Side-chain replacements in an antibody Fv designed against a Pirellulaceae protein

The starting design is an antibody Fv whose heavy chain (HC) and light chain (LC) sit together on a surface made mostly of loops. That surface belongs to the target, a carboxypeptidase regulatory-like domain-containing protein from Pirellulaceae. All structures and binding effects described here are computed, and would have to be confirmed by experiment.

Target sequence: MRLPVQTALSLAFATVFICLTGCSGETMVPVTGVVTLDGKPVSGLEVNFEPTGDVADRATATGYTQEDGSFSLVYPGYKQGAPVGEYIVRIAGAESLDDGTKVRVPAKYNTESELKETVTSSDKEFTFDLESK

Starting design: VH: QITLKESGPTLVKPTQTLTLTCTFSGFSLTELPRQVSWIRQPPGKALEWLASILWTNLKDYNPSLKSRLTVTKDTSKNQVVLTMTNMDPVDTATYYCARPDRSGLGYWGQGTLVTVSS VL: DIQMTQSPSSLSTSVGDRVTITCRASQDILKFLAWYQQKPGKAPKLLIYDASSLQSGVASRFSGSGSGTDFTFTISSLQPEDVATYFCQQAYSSLMTFGQGTKLEIK

Here is the predicted structure of the unmutated complex.
């Protein structure tokens, strides 16, 4: 009968509309992760989540790796995390030791990054196992 | 009411280690999105950020001072502790702890003047 | 590494005058700029965040504008209690940096 179908569609439409326009477009989630280079944690690296697509008003979210390689993203204005959405990830830092055991983060993880990640309410922890070669 | 207060020595000799405690009330560093930052101001000079500690226990340090700084927290006491090694007379400053409110540092302690002198 | 350059370094003007202070960032910080008032012996007081948003409890004669790299702080009509040093601060990076300050005095 029209009443049940109209009510269900209206409810689903309103729910989806509210989530798409208010929740998904501007929803901030905590984002954490870990970076290793050749299997070892590296501290002091800058991890940048640069939004992709036509999102002119979205800033890059940035984190710095700790001694155990972990990071947490901070968005401009002291906001913790990043908006849900799609990102290109760039990891930068001068982590080379003069003893030759570590090198700078390769361009394929930075200036020529191929790292693409999607942040959602459930996908907000990321592991980056980088290789110096 | 959100309040922060700095405590610790006001006079330190060169080469000594400074330890300052920020005691706060009206919020906790166990929930998102909370952080506490240490900022200093030499007499008549600009503010200089030193370190921040997040509710996740992650820490950020001013890169020019990182080798001398350690920040820790004790959430059961609502305290954040800053340790700065190898103090020098140029480190004479008022030291503040502060917390963001939206996109600015809306909550500040009153500050404590630390003089580094022989 | 975001450097904040503030101008002028000092300003002396009369009660009722319009006051303008500028702040320039060394890179694009979008709208993430804050303005503070600091009186002698006191901690800074947040006046404006996000370049133009007035903090709760702050008088409406204070305002801010700008985005990107160039920002302006305005007092529409200077009052005697506005004698203070004013600082800008970028809130774009977690590695906070501040302008050197503008000392405001009444002539």
């Amino acid at each position: 009968m029209r009443l049940p179908v109209q009510t269900a569609l209206s409810l689903a439409f309103a729910t989806v509309f509210i989530c798409l326009t208010g929740c998904s477009g501007e929803t901030m989630v905590p984002v954490t992760g870990v970076v290793t280079l050749d299997g070892k944690p590296v501290s002091g690296l800058e991890v940048n989540f640069e939004p992709t697509g036509d999102v002119a008003d979205r800033a890059t979210a940035t984190g710095y790796t700790q001694e155990d390689g972990s990071f947490s993203l901070v968005y401009p204005g002291y906001k913790q995390g990043a908006p849900v959405g799609e990102y290109i990830v760039r990891i930068a830092g001068a982590e080379s030791l003069d003893d030759g055991t570590k090198v700078r983060v390769p361009a394929k993880y930075n200036t020529e990054s191929e790292l693409k990640e999607t942040v959602t309410s459930s996908d907000k922890e990321f592991t980056f196992d980088l290789e110096s070669k | 009411q959100i309040t922060l207060k700095e405590s610790g020595p006001t006079l330190v000799k060169p080469t000594q280690t400074l330890t300052l405690t920020c005691t706060f009330s009206g919020f906790s560093l166990t929930e998102l999105p909370r952080q506490v930052s240490w900022i200093r101001q030499p007499p008549g000079k600009a503010l200089e950020w030193l370190a921040s500690i997040l509710w996740t226990n992650l820490k950020d340090y001013n890169p020019s001072l990182k080798s001398r700084l350690t920040v820790t927290k004790d959430t059961s006491k609502n305290q954040v502790v800053l340790t700065m090694t190898n103090m020098d007379p140029v480190d004479t400053a008022t030291y503040y702890c502060a917390r963001p409110d939206r996109s600015g540092l809306g909550y500040w302690g009153q500050g404590t003047l630390v003089t580094v002198s022989s | 590494d975001i450097q904040m350059t503030q101008s002028p370094s000092s300003l002396s003007t009369s009660v009722g005058d319009r006051v303008t202070i500028t702040c320039r960032a060394s890179q694009d910080i979008l709208k993430f700029l804050a303005w503070y008032q600091q009186k002698p012996g006191k901690a800074p007081k947040l006046l404006i965040y996000d370049a133009s948003s007035l903090q709760s409890g702050v008088a409406s004669r204070f305002s801010g504008s700008g985005s990107g790299t160039d920002f302006t702080f305005t007092i529409s009509s200077l009052q005697p209690e506005d004698v203070a040093t004013y600082f800008c601060q970028q809130a774009y990076s977690s590695l906070m940096t501040f302008g050197q300050g503008t000392k405001l005095e009444i002539k």

Numbering is sequential along each chain and follows no antibody scheme. In the starting model, target Y78 lies among HC P100, HC L105, LC A91 and LC M96, and forms a hydrogen bond with LC Q89. The neighbouring target G77 makes a backbone hydrogen bond with the backbone of LC A91 and touches HC S103. LC L30, LC F32 and LC Y92 between them cover target A59, P76 and G77, while HC P33 and HC L54 meet target Q80. HC L58 rests on target Q66, F71 and S72, and HC K59 has a backbone hydrogen bond to target Q66. Each step modifies the best design so far, called the parent, and is compared with it.

Step 1 makes the replacement LC L95Y in CDR-L3, where the leucine lies against target Y64. Predicted binding is about the same, and the parent is retained. The tyrosine contacts the same target residue, which suggests that either side chain offers a similar nonpolar surface and that the ring adds little.

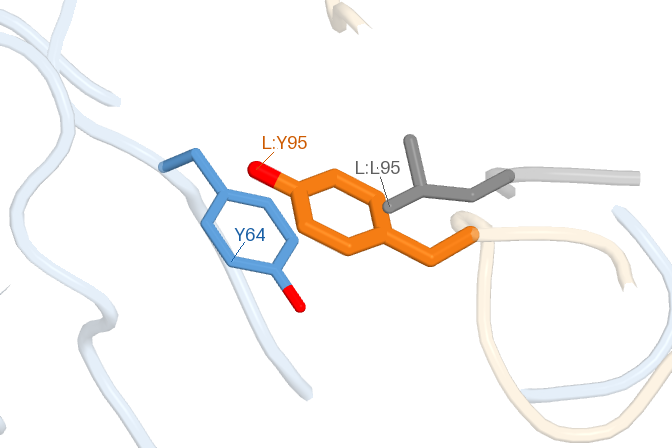
LC L95Y beside target Y64, with the old side chain in gray, the new one in orange and the target residue in blue. In every panel, a dashed line is a polar contact in that particular model; a bond that most other predictions lack is treated as absent in the text.

Step 2 combines HC P33S in CDR-H1 with HC S103G in CDR-H3. The proline rests on target Q80 and the outgoing serine on target G77. Predicted binding is much stronger, and this variant becomes the parent. HC S33 keeps the contact with target Q80, while HC G103 only brushes target G77, Y78 and K79. Elsewhere, HC L58 leaves target Q66 and S72, and the HC K59 hydrogen bond is lost. Both replacements free the backbone, which may let the loops settle more comfortably, but neither can be credited alone.

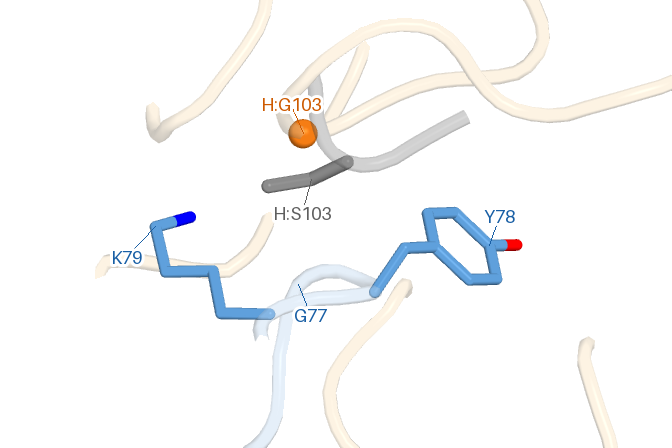
HC S103G with target G77, Y78 and K79.

Step 3 introduces LC D50T in CDR-L2, where the aspartate forms a salt bridge with target K79. The variant is predicted to bind much more weakly and is set aside. It yields no reliable pose from which to read new contacts. Threonine is neutral, so the likely cause is the loss of a negative partner for the lysine.

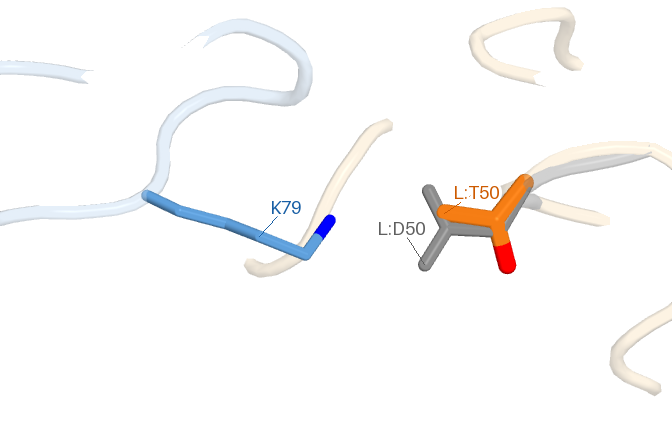
LC D50T laid onto the parent's pose, with target K79.

Step 4 pairs HC R102L with HC G104Y in CDR-H3. The arginine grazes target G77 and Y78, and the glycine just reaches target Y78. Much weaker predicted binding follows, and the parent stands. The variant cannot be placed on the target with confidence. Removing a charge and adding a ring where there was no side chain could each be responsible.

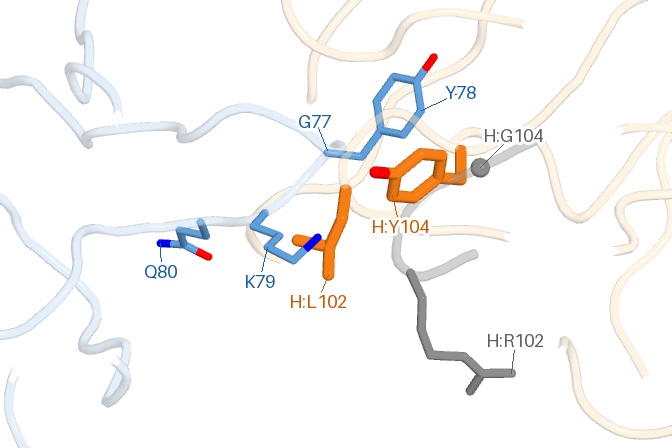
HC R102L and HC G104Y laid onto the parent's pose, with target G77, Y78, K79 and Q80.

Step 5 makes the single replacement HC G104F, at the glycine that skims target Y78. Predicted binding is much weaker, so the glycine is kept. No dependable pose emerges. A ring at this position is thus enough to do the damage with HC R102 still present, perhaps because there is no room for it beside the target tyrosine.

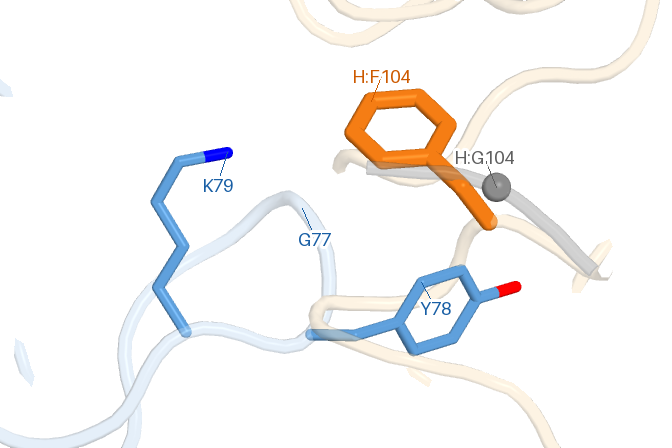
HC G104F superimposed on the parent's pose, with target G77, Y78 and K79.

Step 6 turns to CDR-L1 with LC L30Q, where the parent's leucine lies along target R58 and A59. This greatly weakens predicted binding and is not carried forward. The bound arrangement is too uncertain to describe. Glutamine is similar in size but ends in a polar amide, which probably makes a poor partner for the alanine methyl and the aliphatic stem of the arginine.

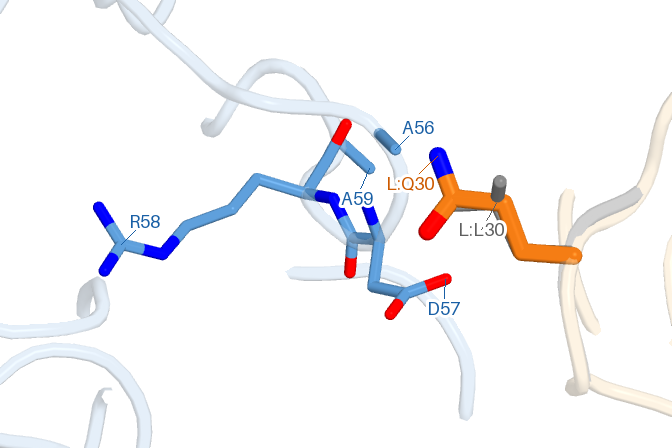
LC L30Q laid onto the parent's pose, with target A56, D57, R58 and A59.

Step 7 makes HC G104L, putting an aliphatic side chain on the glycine at the edge of target Y78. Predicted binding is much weaker, and the parent is unchanged. Once more there is no trustworthy pose. Since leucine fares as poorly as phenylalanine, the difficulty seems to be bulk in general, or the loss of a backbone conformation that glycine adopts easily.

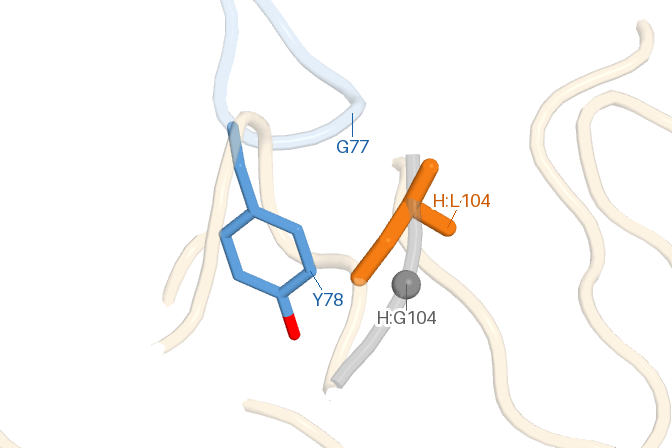
HC G104L superimposed on the parent's pose, with target G77 and Y78.

Step 8 introduces LC A91L in CDR-L3. The alanine sits against target Y78, and its backbone pairs with that of target G77. The result is much weaker predicted binding, and alanine stays. The leucine preserves the hydrogen bond and touches both target residues, but LC F32 loses target G77 and LC Y92 loses target P76. The larger side chain appears to make its own contact at the expense of its aromatic neighbours.

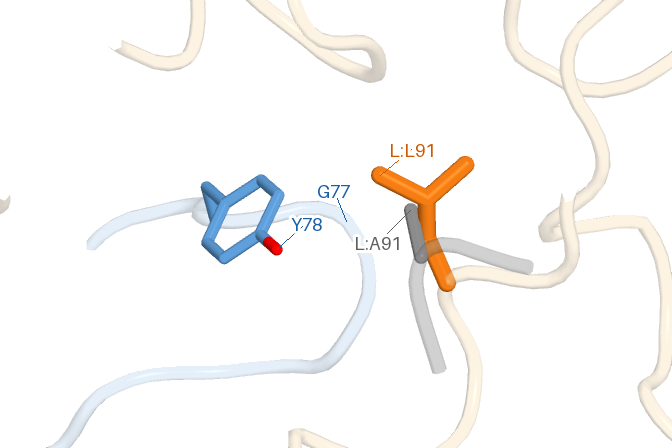
LC A91L with target G77 and Y78.

Step 9 combines HC P100L and HC R102A in CDR-H3. The proline lies against target Y78, and the arginine lightly touches target G77 and Y78. Predicted binding is weaker, and neither replacement is kept. HC L100 still meets target Y78, but HC A102 has no consistent contact, the pose shifts, and HC L105 comes away from target Y78. The proline may help hold the loop in shape, although its role cannot be separated from the arginine's.

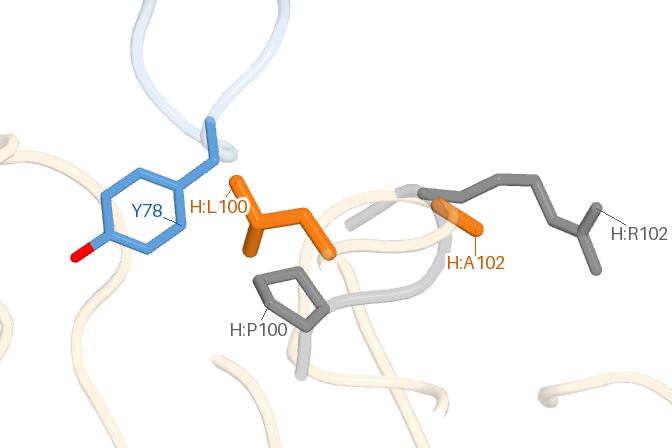
HC P100L and HC R102A with target Y78.

Step 10 makes HC Q35F in CDR-H1, where the glutamine is in marginal contact with target Y78. The variant is predicted to bind more weakly, and the parent remains. The phenylalanine makes fuller contact with target Y78, while HC L105 loses its own. The ring probably competes for space in an already well-filled pocket.

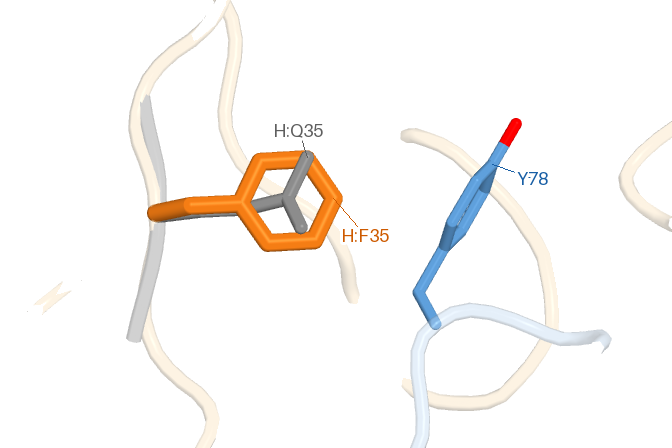
HC Q35F with target Y78, the parent laid onto the variant's pose.

Step 11 introduces HC L32P, also in CDR-H1, where the leucine rests on target Q80. Predicted binding is stronger, and the variant becomes the parent. The proline scarcely reaches target Q80, so the contacts do not explain the gain. One possibility is that its constrained backbone steadies the loop in a suitable conformation.

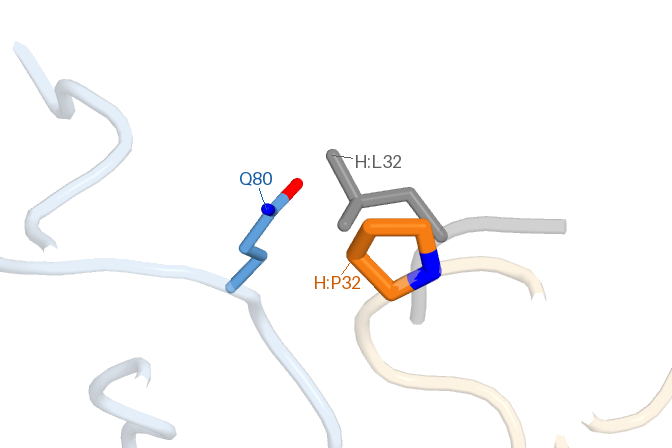
HC L32P with target Q80.

Step 12 pairs HC S33T with LC A91I. The serine touches target Q80, and the alanine contacts target Y78 while bonding to the backbone of target G77. Together they make predicted binding much weaker, and both are dropped. These contacts all persist, and the isoleucine also presses on target G77, which LC F32 no longer touches. The resemblance to step 8 suggests crowding at LC position 91, though the threonine may contribute.

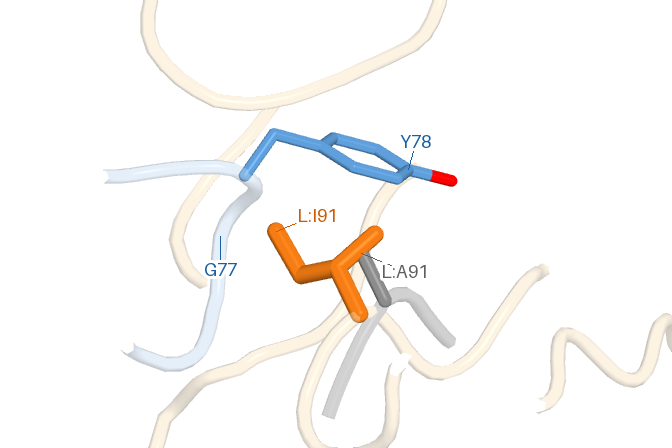
LC A91I with target G77 and Y78.

Step 13 makes HC W55Y in CDR-H2, where the tryptophan lies against target V74. Predicted binding is much weaker, so tryptophan is retained. The tyrosine loses the valine and makes only glancing contact with target S72 and Q80. Its smaller, hydroxyl-bearing ring probably cannot supply the broad nonpolar face of the indole.

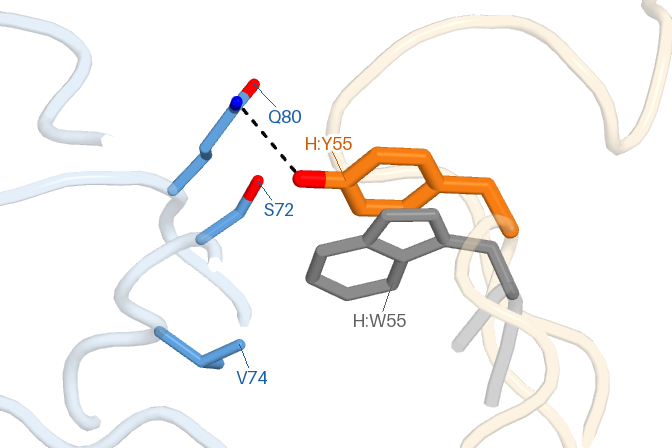
HC W55Y with target S72, V74 and Q80.

Step 14 introduces LC L30P, at a leucine that in the current parent contacts target D57 and A59. Weaker predicted binding results, and the parent stands. The proline only grazes target D57. HC G103 gains a backbone hydrogen bond with target G77, but HC Q35 and HC L105 lose their packing against target Y78, and LC F32 leaves target G77. With step 6, this suggests that the position needs both the reach and the nonpolar character of leucine.

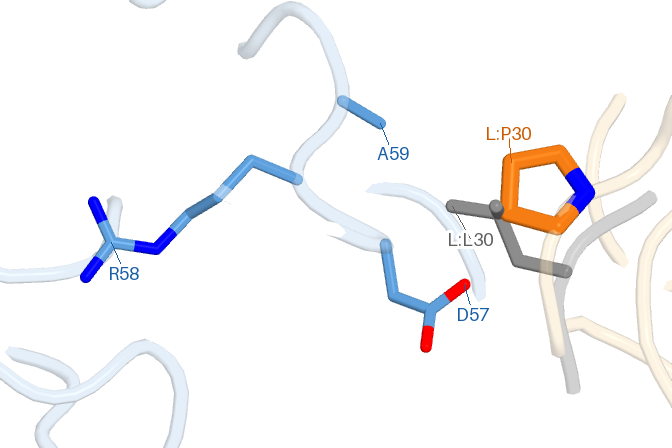
LC L30P with target D57, R58 and A59.

Step 15 makes HC L58K in CDR-H2, where the leucine now sits against Y64 on a target strand. The variant is predicted to bind more strongly and becomes the parent. The lysine lies against the same tyrosine with no new salt bridge, so the contacts leave the gain unexplained. Its methylene chain may preserve the packing while its charged tip is better suited to the surrounding water.

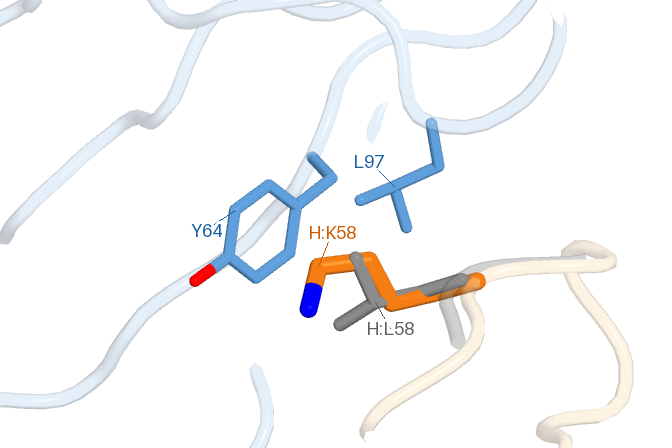
HC L58K with target Y64 and L97.

Step 16 introduces HC T56A in the same loop, where the threonine touches target Q66. Predicted binding is essentially unchanged, and the parent is kept. The alanine meets target Y64 instead, HC W55 trades target V74 for target Q66 and F71, and LC L30 loses target A59. These gains and losses may roughly cancel.

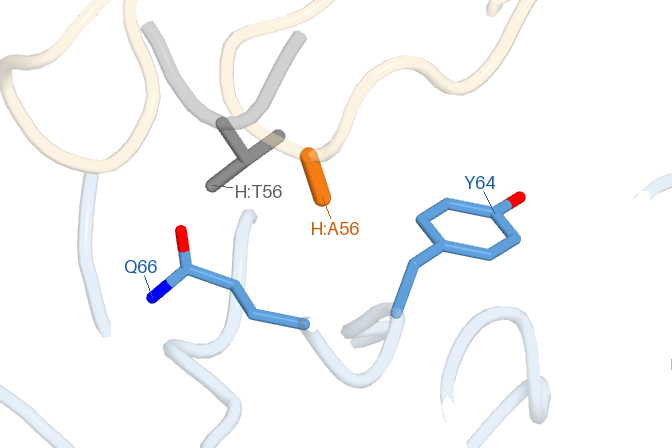
HC T56A with target Y64 and Q66.

The best design overall is the variant from step 15, which carries HC L32P, HC P33S, HC L58K and HC S103G with an unchanged LC. Its predicted binding is much stronger than that of the starting design, and its interface is modelled with confidence.

Final design: VH: QITLKESGPTLVKPTQTLTLTCTFSGFSLTEPSRQVSWIRQPPGKALEWLASILWTNKKDYNPSLKSRLTVTKDTSKNQVVLTMTNMDPVDTATYYCARPDRGGLGYWGQGTLVTVSS VL: DIQMTQSPSSLSTSVGDRVTITCRASQDILKFLAWYQQKPGKAPKLLIYDASSLQSGVASRFSGSGSGTDFTFTISSLQPEDVATYFCQQAYSSLMTFGQGTKLEIK

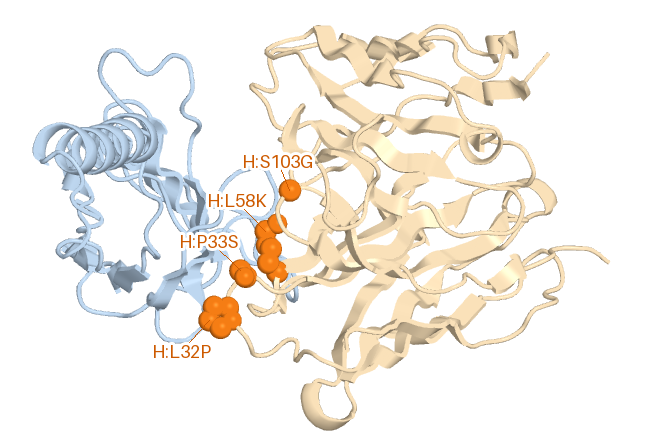
The whole final complex, with the target in pale blue, the binder in pale orange and the side chains that differ from the start as orange spheres.

The predictions favor a binder that encloses the target loop from P76 to Q80 without crowding it. Target Y78 is held by HC Q35, HC P100, HC L105 and LC M96, with a hydrogen bond from LC Q89. Small residues are preferred nearby: alanine at LC 91, whose backbone bonds to target G77, and glycine at HC 104. Serine at HC 33 and glycine at HC 103 are favored as a pair, and proline is preferred to leucine at HC 32.

Around this centre, the predictions favor an acidic LC D50 opposite target K79, aromatic LC F32 and LC Y92 over target P76, and a nonpolar LC L30 along target D57 to A59. They also favor tryptophan at HC 55 against target V74 and lysine at HC 58 against target Y64, while HC 56 and LC 95 each tolerate the one alternative tried. The changes to avoid are added bulk around target G77 and Y78, loss of the charge facing target K79, a smaller ring at HC 55, and a polar residue or proline at LC 30.